Interviewer: An arginine stands out on a helix of our target, a DNA-binding helix-turn-helix protein, amid small and nonpolar residues. The binder is an antibody Fv.

The target sequence is MTLREWMAREGLSNQDMGQRLGRAANSVSRWRNGTRLPRPSDLVAIARVTGGEVTANDFFHAPRSGSIQPAQVA

The starting binder is VH: QVQLVQSGAEVKKPGSSVKVSCKASGDSISNLAISWVRQAPGQGLEWMGGIIPRNGRTNYAPKFQDTVTITADKSTNTVYMEMRSLRSEDTAVYYCASDWLLFPPEVSRNPWGQGTLVTVSS VL: QSALTQPASVSGSPGQSITISCTGTSSDVGNYYLISWYQQHPGKAPKLMIFDDSKRPSGVSNRFSGSKSGNTASLTISGLQVEDEADYYCSSYNLITQHTVFGGGTKLTVL

Here is the predicted structure of the unmutated complex.
Amino acid sequence: MTLREWMAREGLSNQDMGQRLGRAANSVSRWRNGTRLPRPSDLVAIARVTGGEVTANDFFHAPRSGSIQPAQVA
Amino acid sequence: QVQLVQSGAEVKKPGSSVKVSCKASGDSISNLAISWVRQAPGQGLEWMGGIIPRNGRTNYAPKFQDTVTITADKSTNTVYMEMRSLRSEDTAVYYCASDWLLFPPEVSRNPWGQGTLVTVSS
Amino acid sequence: QSALTQPASVSGSPGQSITISCTGTSSDVGNYYLISWYQQHPGKAPKLMIFDDSKRPSGVSNRFSGSKSGNTASLTISGLQVEDEADYYCSSYNLITQHTVFGGGTKLTVL
């Protein structure tokens, strides 16, 4: 499930999620809205807090203007 | 503290199936990710697949995708691995292990089951 | 799916440092991959020694250290002790696919 969907189900604001992750609320906002991809360490933190319901595949979609492209897998 | 206890050793004929259980204690399996890893006699570790019991999501290594089914029963706090169409090369010790990804990084626990020997012989 | 390459064996004397390598392609080691190291004594289940490339679980000696550079991960054991004699496996967890791949294992002998 996407980070947005997970946070909505849990009733969490960007600030609430940021506190759980040890990250800034602005970073959570950018990840939730798709304007920035999480780094590998951020993906680990998100997977741990969400109990694995939100993983890296939930962030890969069509690139946005000014967005960082997904890392090459091969 | 989390512990994983597996079902006992099994002797099977080629073409049959086996279902190995992995019962957790000390926490709910909904707070874990469980992987299955096998080790043939004298050989290395081979990842078979895993499950996130909270949402039932499974992942399988391509080699096992058609023959292995991993399930979870939250009411008995148990994960199962079923392997079908057994062949003699499937003789191995089968381990369940809690994935460190969902386990707090500061916990020194490395919860692997004790292993289940499955012997496949005619 | 790519294999992780480890040397079949390494050896060292008590008190020395040794390094075990784990080499793969960018599909097995790199940006979206997490490396772990496991110790296995004969007849025992594996024990996690290193996770998240370089972190030690509580209770693991600081003689064990992990690093990752490019497509190669390394486990270094300093102050080698007889009880360190075991099989060592690296593993790579793909954050995108959630698949794990193990290396072929390295037998450490302490002489």

How do they meet?

Designer: The structures and binding outcomes here are all predictions, with no measurements behind them. Numbering is sequential along each chain, with H: for heavy, L: for light and no prefix for the target. That arginine, R48, forms a salt bridge with L:D52 and lies against CDR-H3. Light-chain loops cover P40, L43, V44 and F60, while heavy-chain loops reach G51, G52 and E53.

Interviewer: Could N to S at position H:55, with F to I at H:103, cost the binder some grip?

Designer: No, the predicted grip is about the same, so neither mutation is kept. In CDR-H2, asparagine grazes G52 and E53, whereas serine rests on E53. In CDR-H3, isoleucine gives up phenylalanine's faint contact with R48, and H:P105 also leaves that arginine.

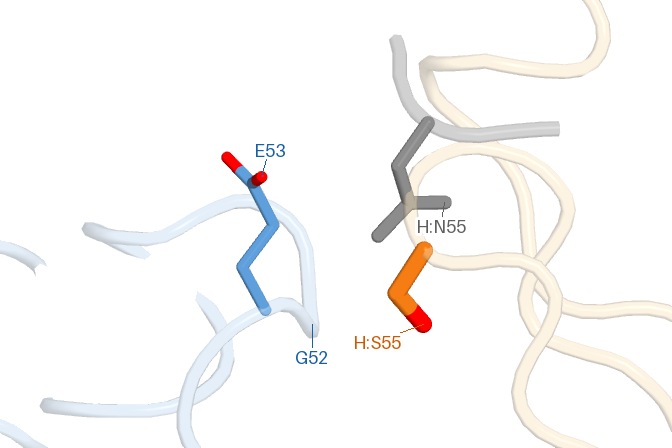
N to S at H:55 beside G52 and E53, with the old side chain gray, the new one orange and target residues blue. These views use one predicted model apiece and draw its polar contacts as dashes; some don't hold up in repeat predictions, and the text doesn't count them.

Interviewer: Is Q to E at position L:98 expected to keep, gain or lose binding?

Designer: It is likely to gain, and becomes the best design so far. Glutamine in CDR-L3 lies against T55, while glutamate only brushes T55 and N57. These contacts don't explain the gain, though the added negative charge may suit this arginine-rich target.

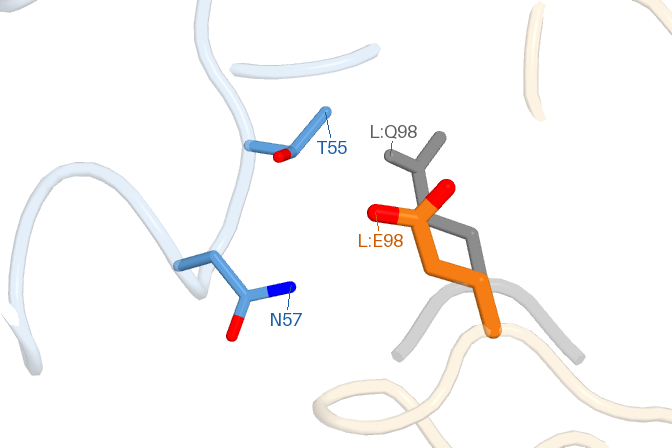
Q to E at L:98, with T55 and N57.

Interviewer: Does L to E at position H:102 outperform that design?

Designer: No, it is predicted to underperform. Leucine in CDR-H3 sits against G51, but glutamate pairs with R20. The binder shifts and loses the salt bridge from L:D52 to R48, so the new ion pair may come at the old one's expense.

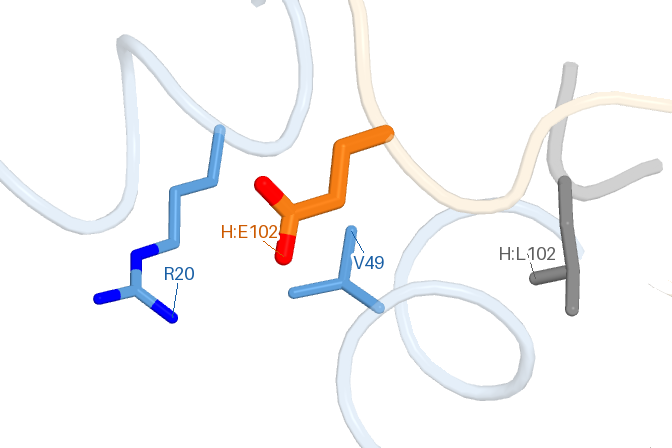
L to E at H:102 near R20 and V49, with the old binder laid onto the new pose.

Interviewer: How does N to T at position H:55 alter the interaction?

Designer: It leaves the modelled strength essentially unaltered and is not kept. Threonine settles against E53, which asparagine barely reaches, but that contact seems to add little.

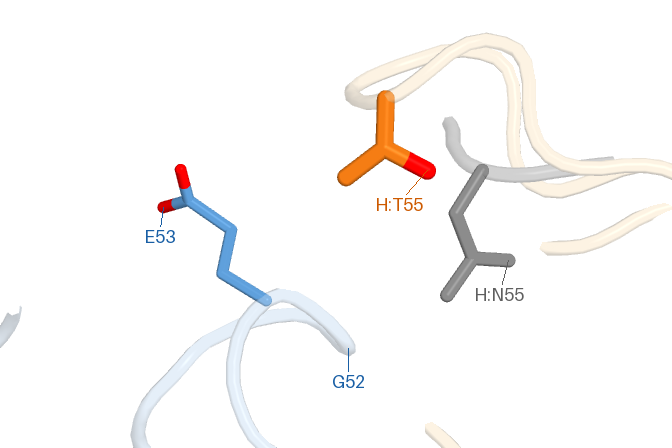
N to T at H:55, with G52 and E53.

Interviewer: Would A to G at position H:33, with I to N at H:52, bind better or worse?

Designer: Better, by prediction, and both mutations join the best design so far. Neither residue at H:33, in CDR-H1, makes steady target contact. In CDR-H2, isoleucine skims G51 and G52, whereas asparagine hydrogen-bonds to the G51 backbone, and H:R54 now rests on G51 too. Glycine leaves its backbone accessible to polar partners, which could explain the gain, but the two mutations' effects cannot be separated.

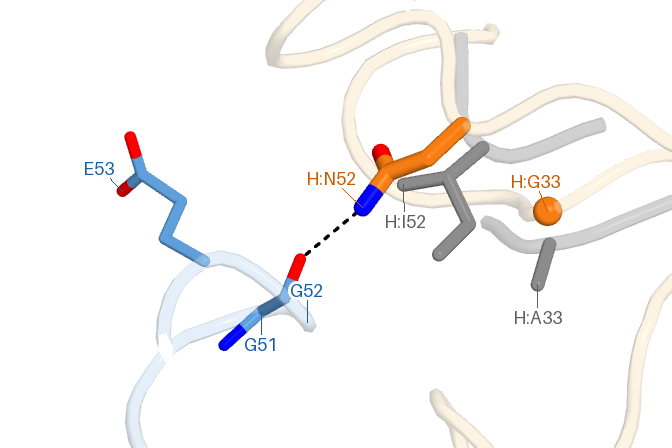
I to N at H:52 and A to G at H:33, with G51, G52 and E53.

Interviewer: Could E to R at position L:98 weaken the grip?

Designer: Yes, the predicted grip loosens greatly. In the best design so far, glutamate hydrogen-bonds to N57, while arginine hardly reaches N57 or T55. The lost bond and the reversed charge may both matter.

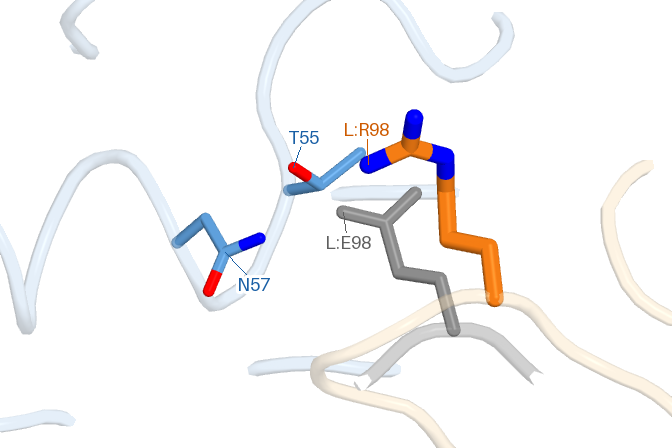
E to R at L:98, with T55 and N57.

Interviewer: Should Y to D at position L:32, with D to Y at L:52, keep, gain or lose binding?

Designer: It is likely to lose a great deal. The original CDR-L1 tyrosine covers P40 and L43, and the CDR-L2 aspartate pairs with R48. The variant has no reliable pose, so its contacts are unknown. Placing charge by a nonpolar patch and removing a salt bridge could each contribute.

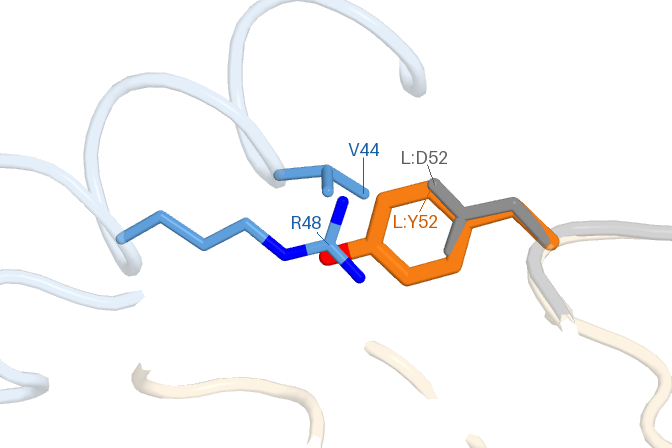
D to Y at L:52 near V44 and R48, with the variant laid onto the earlier design's pose.

Interviewer: Does E to H at position L:98 outperform the best design so far?

Designer: No, it underperforms in the prediction. Histidine lies against T55 and gives up the hydrogen bond to N57. Glutamate thus beats glutamine and histidine, with arginine far behind, which suggests a preference for negative charge.

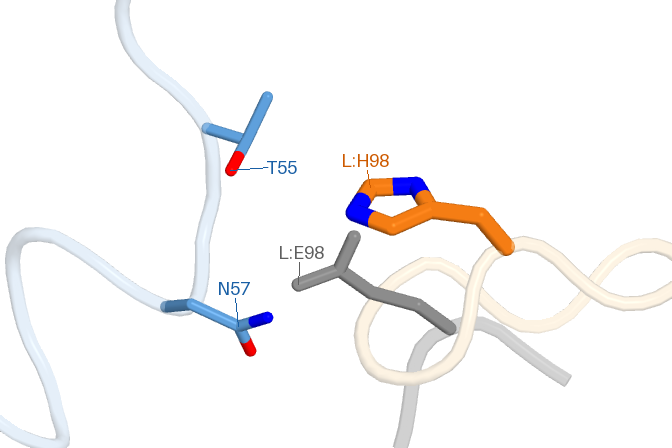
E to H at L:98, with T55 and N57.

Interviewer: State how N to T at position H:55 alters the interaction now that H:G33 and H:N52 are present.

Designer: Predicted binding is again about level, so asparagine stays. Threonine rests on E53 as before. L:E98 loses its hydrogen bond to N57 without evident cost, hinting that this bond is not the glutamate's whole value.

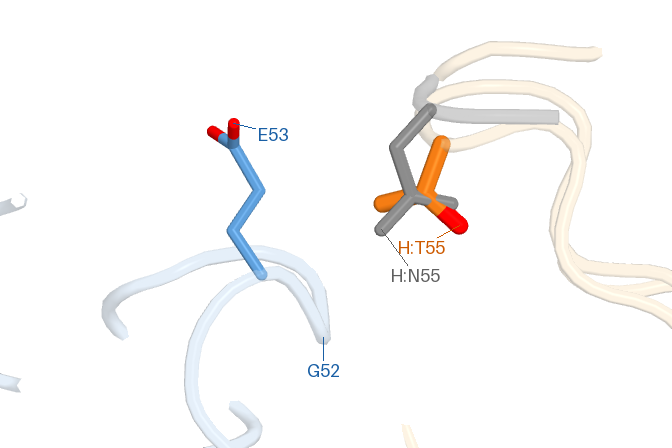
N to T at H:55, shown with G52 and E53.

Interviewer: Would R to L at position H:54, with N to H at H:59, bind better or worse?

Designer: Far worse, as modelled. Both lie in CDR-H2, where arginine spans G51 and E53 but leucine reaches only G51. Neither residue at H:59 contacts the target steadily. The binder moves, losing the bond from H:N52 to G51 and CDR-H3 contacts with G52 and R48. Removing a positive charge beside acidic E53 is a plausible cause, though H:59 may share responsibility.

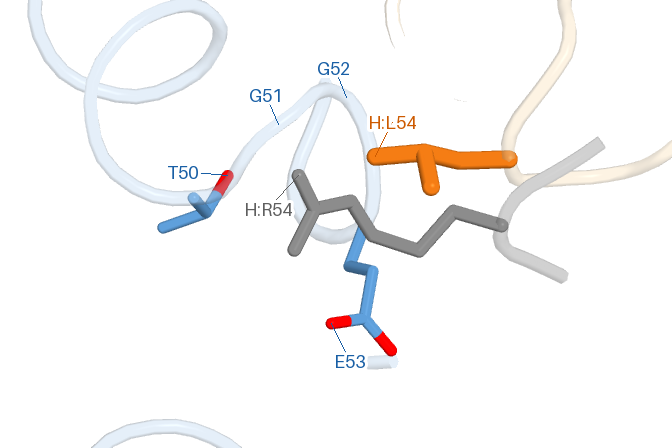
R to L at H:54, with T50, G51, G52 and E53.

Interviewer: Could Y to R at position L:32 cost some grip?

Designer: Yes, the computed grip loosens. Tyrosine lies against P40 and L43, while arginine only brushes P40 and the tail residues V73 and A74. A flat ring probably covers this nonpolar patch better than a flexible, charged chain.

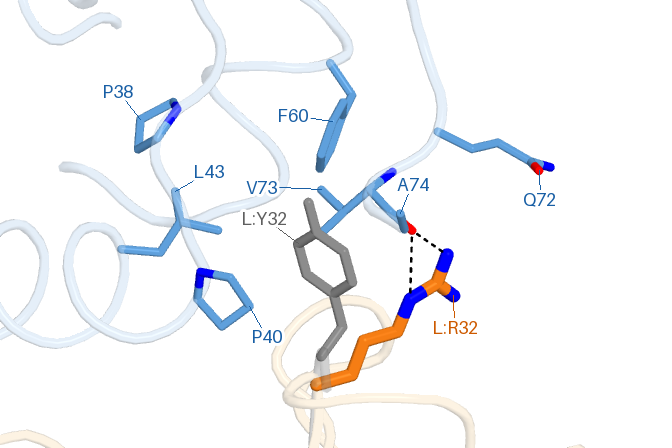
Y to R at L:32, with P40, L43, F60, V73 and A74.

Interviewer: Is L to V at position L:95 expected to keep, gain or lose binding?

Designer: It is likely to lose heavily. Leucine in CDR-L3 spans P40 and V44, but valine touches only P40. The pose shifts, and H:L102 leaves G52. Both side chains are hydrophobic, so reach and shape seem to matter here.

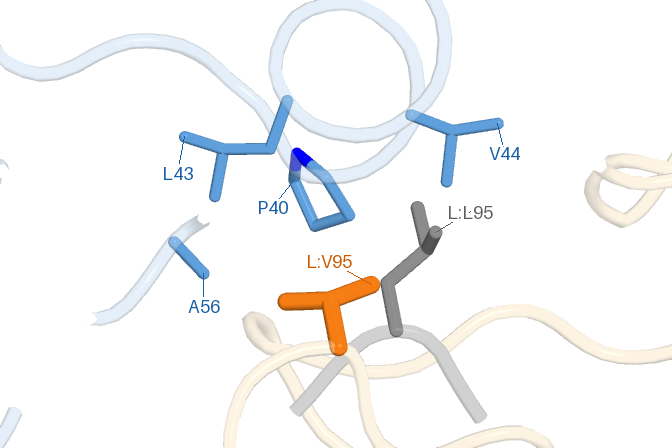
L to V at L:95, with P40, L43, V44 and A56.

Interviewer: Does N to H at position H:55 outperform the best design so far?

Designer: No, it is expected to underperform. Histidine rests on E53, as serine and threonine do, but the binder shifts and H:L102 loses G52. The ring may be too bulky for a spot where asparagine only grazes the target.

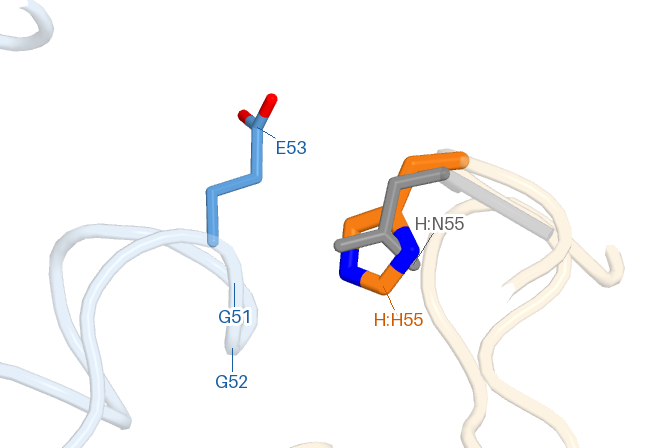
N to H at H:55, with G51, G52 and E53.

Interviewer: How does L to G at position H:101 alter the interaction?

Designer: The predicted strength barely changes, and leucine stays. This CDR-H3 residue has a backbone hydrogen bond involving R48, whereas glycine makes no steady contact, and H:L102 also leaves G52. The contacts don't explain why these losses cost so little.

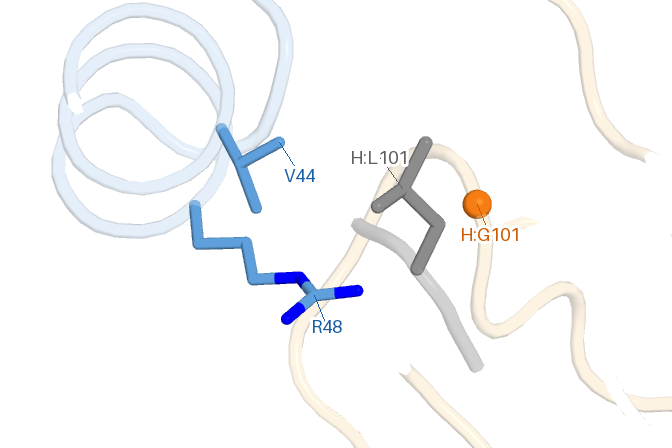
L to G at H:101, with V44 and R48.

Interviewer: Would L to S at position H:102 bind better or worse?

Designer: Better, by prediction, and it is kept. Leucine rests on G52, while serine has no steady contact. The pose shifts, bringing H:W100 onto V44 and A47, and H:L101 onto A47. H:L101 and H:P104 lose their R48 contacts, but the positive L:K55 also ends up farther from that arginine. A small, neutral residue may let the loop settle without being drawn toward R20 as glutamate is.

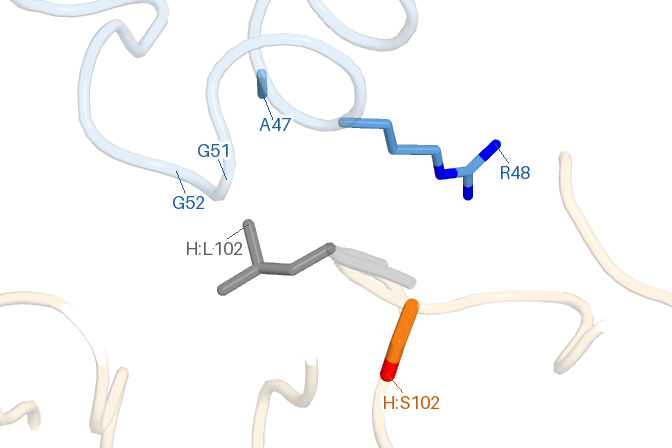
L to S at H:102, with A47, R48, G51 and G52.

Interviewer: Which design is best overall?

Designer: That one, combining H:G33, H:N52, H:S102 and L:E98. It has a confidently modelled interface and is predicted to bind far better than the start.

Its sequence is VH: QVQLVQSGAEVKKPGSSVKVSCKASGDSISNLGISWVRQAPGQGLEWMGGINPRNGRTNYAPKFQDTVTITADKSTNTVYMEMRSLRSEDTAVYYCASDWLSFPPEVSRNPWGQGTLVTVSS VL: QSALTQPASVSGSPGQSITISCTGTSSDVGNYYLISWYQQHPGKAPKLMIFDDSKRPSGVSNRFSGSKSGNTASLTISGLQVEDEADYYCSSYNLITEHTVFGGGTKLTVL

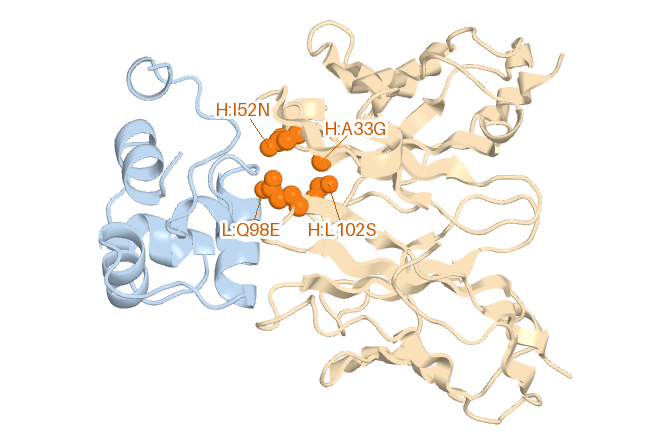
The whole final complex, with the target pale blue, the binder pale orange and side chains that differ from the start as orange spheres.

Interviewer: What does this target want from a binder?

Designer: The predictions favor nonpolar cover over P40, L43, V44, A47 and F60, supplied by an aromatic ring at L:32 and leucine at L:95, alongside L:L34, L:I96, H:W100 and H:L101. R48 is met by an acid at L:52 and by backbone hydrogen bonds from H:W100 and H:F103. The loop from G51 to E53 appears to suit arginine at H:54 and asparagine at H:52, the latter seen only together with glycine at H:33. Glutamate is favored at L:98, near N57, and small, neutral serine at H:102.

They disfavor arginine or histidine at L:98, charge at L:32, the shorter valine at L:95, a bulky histidine at H:55, and an acid at H:102 that trades the R48 salt bridge for one with R20.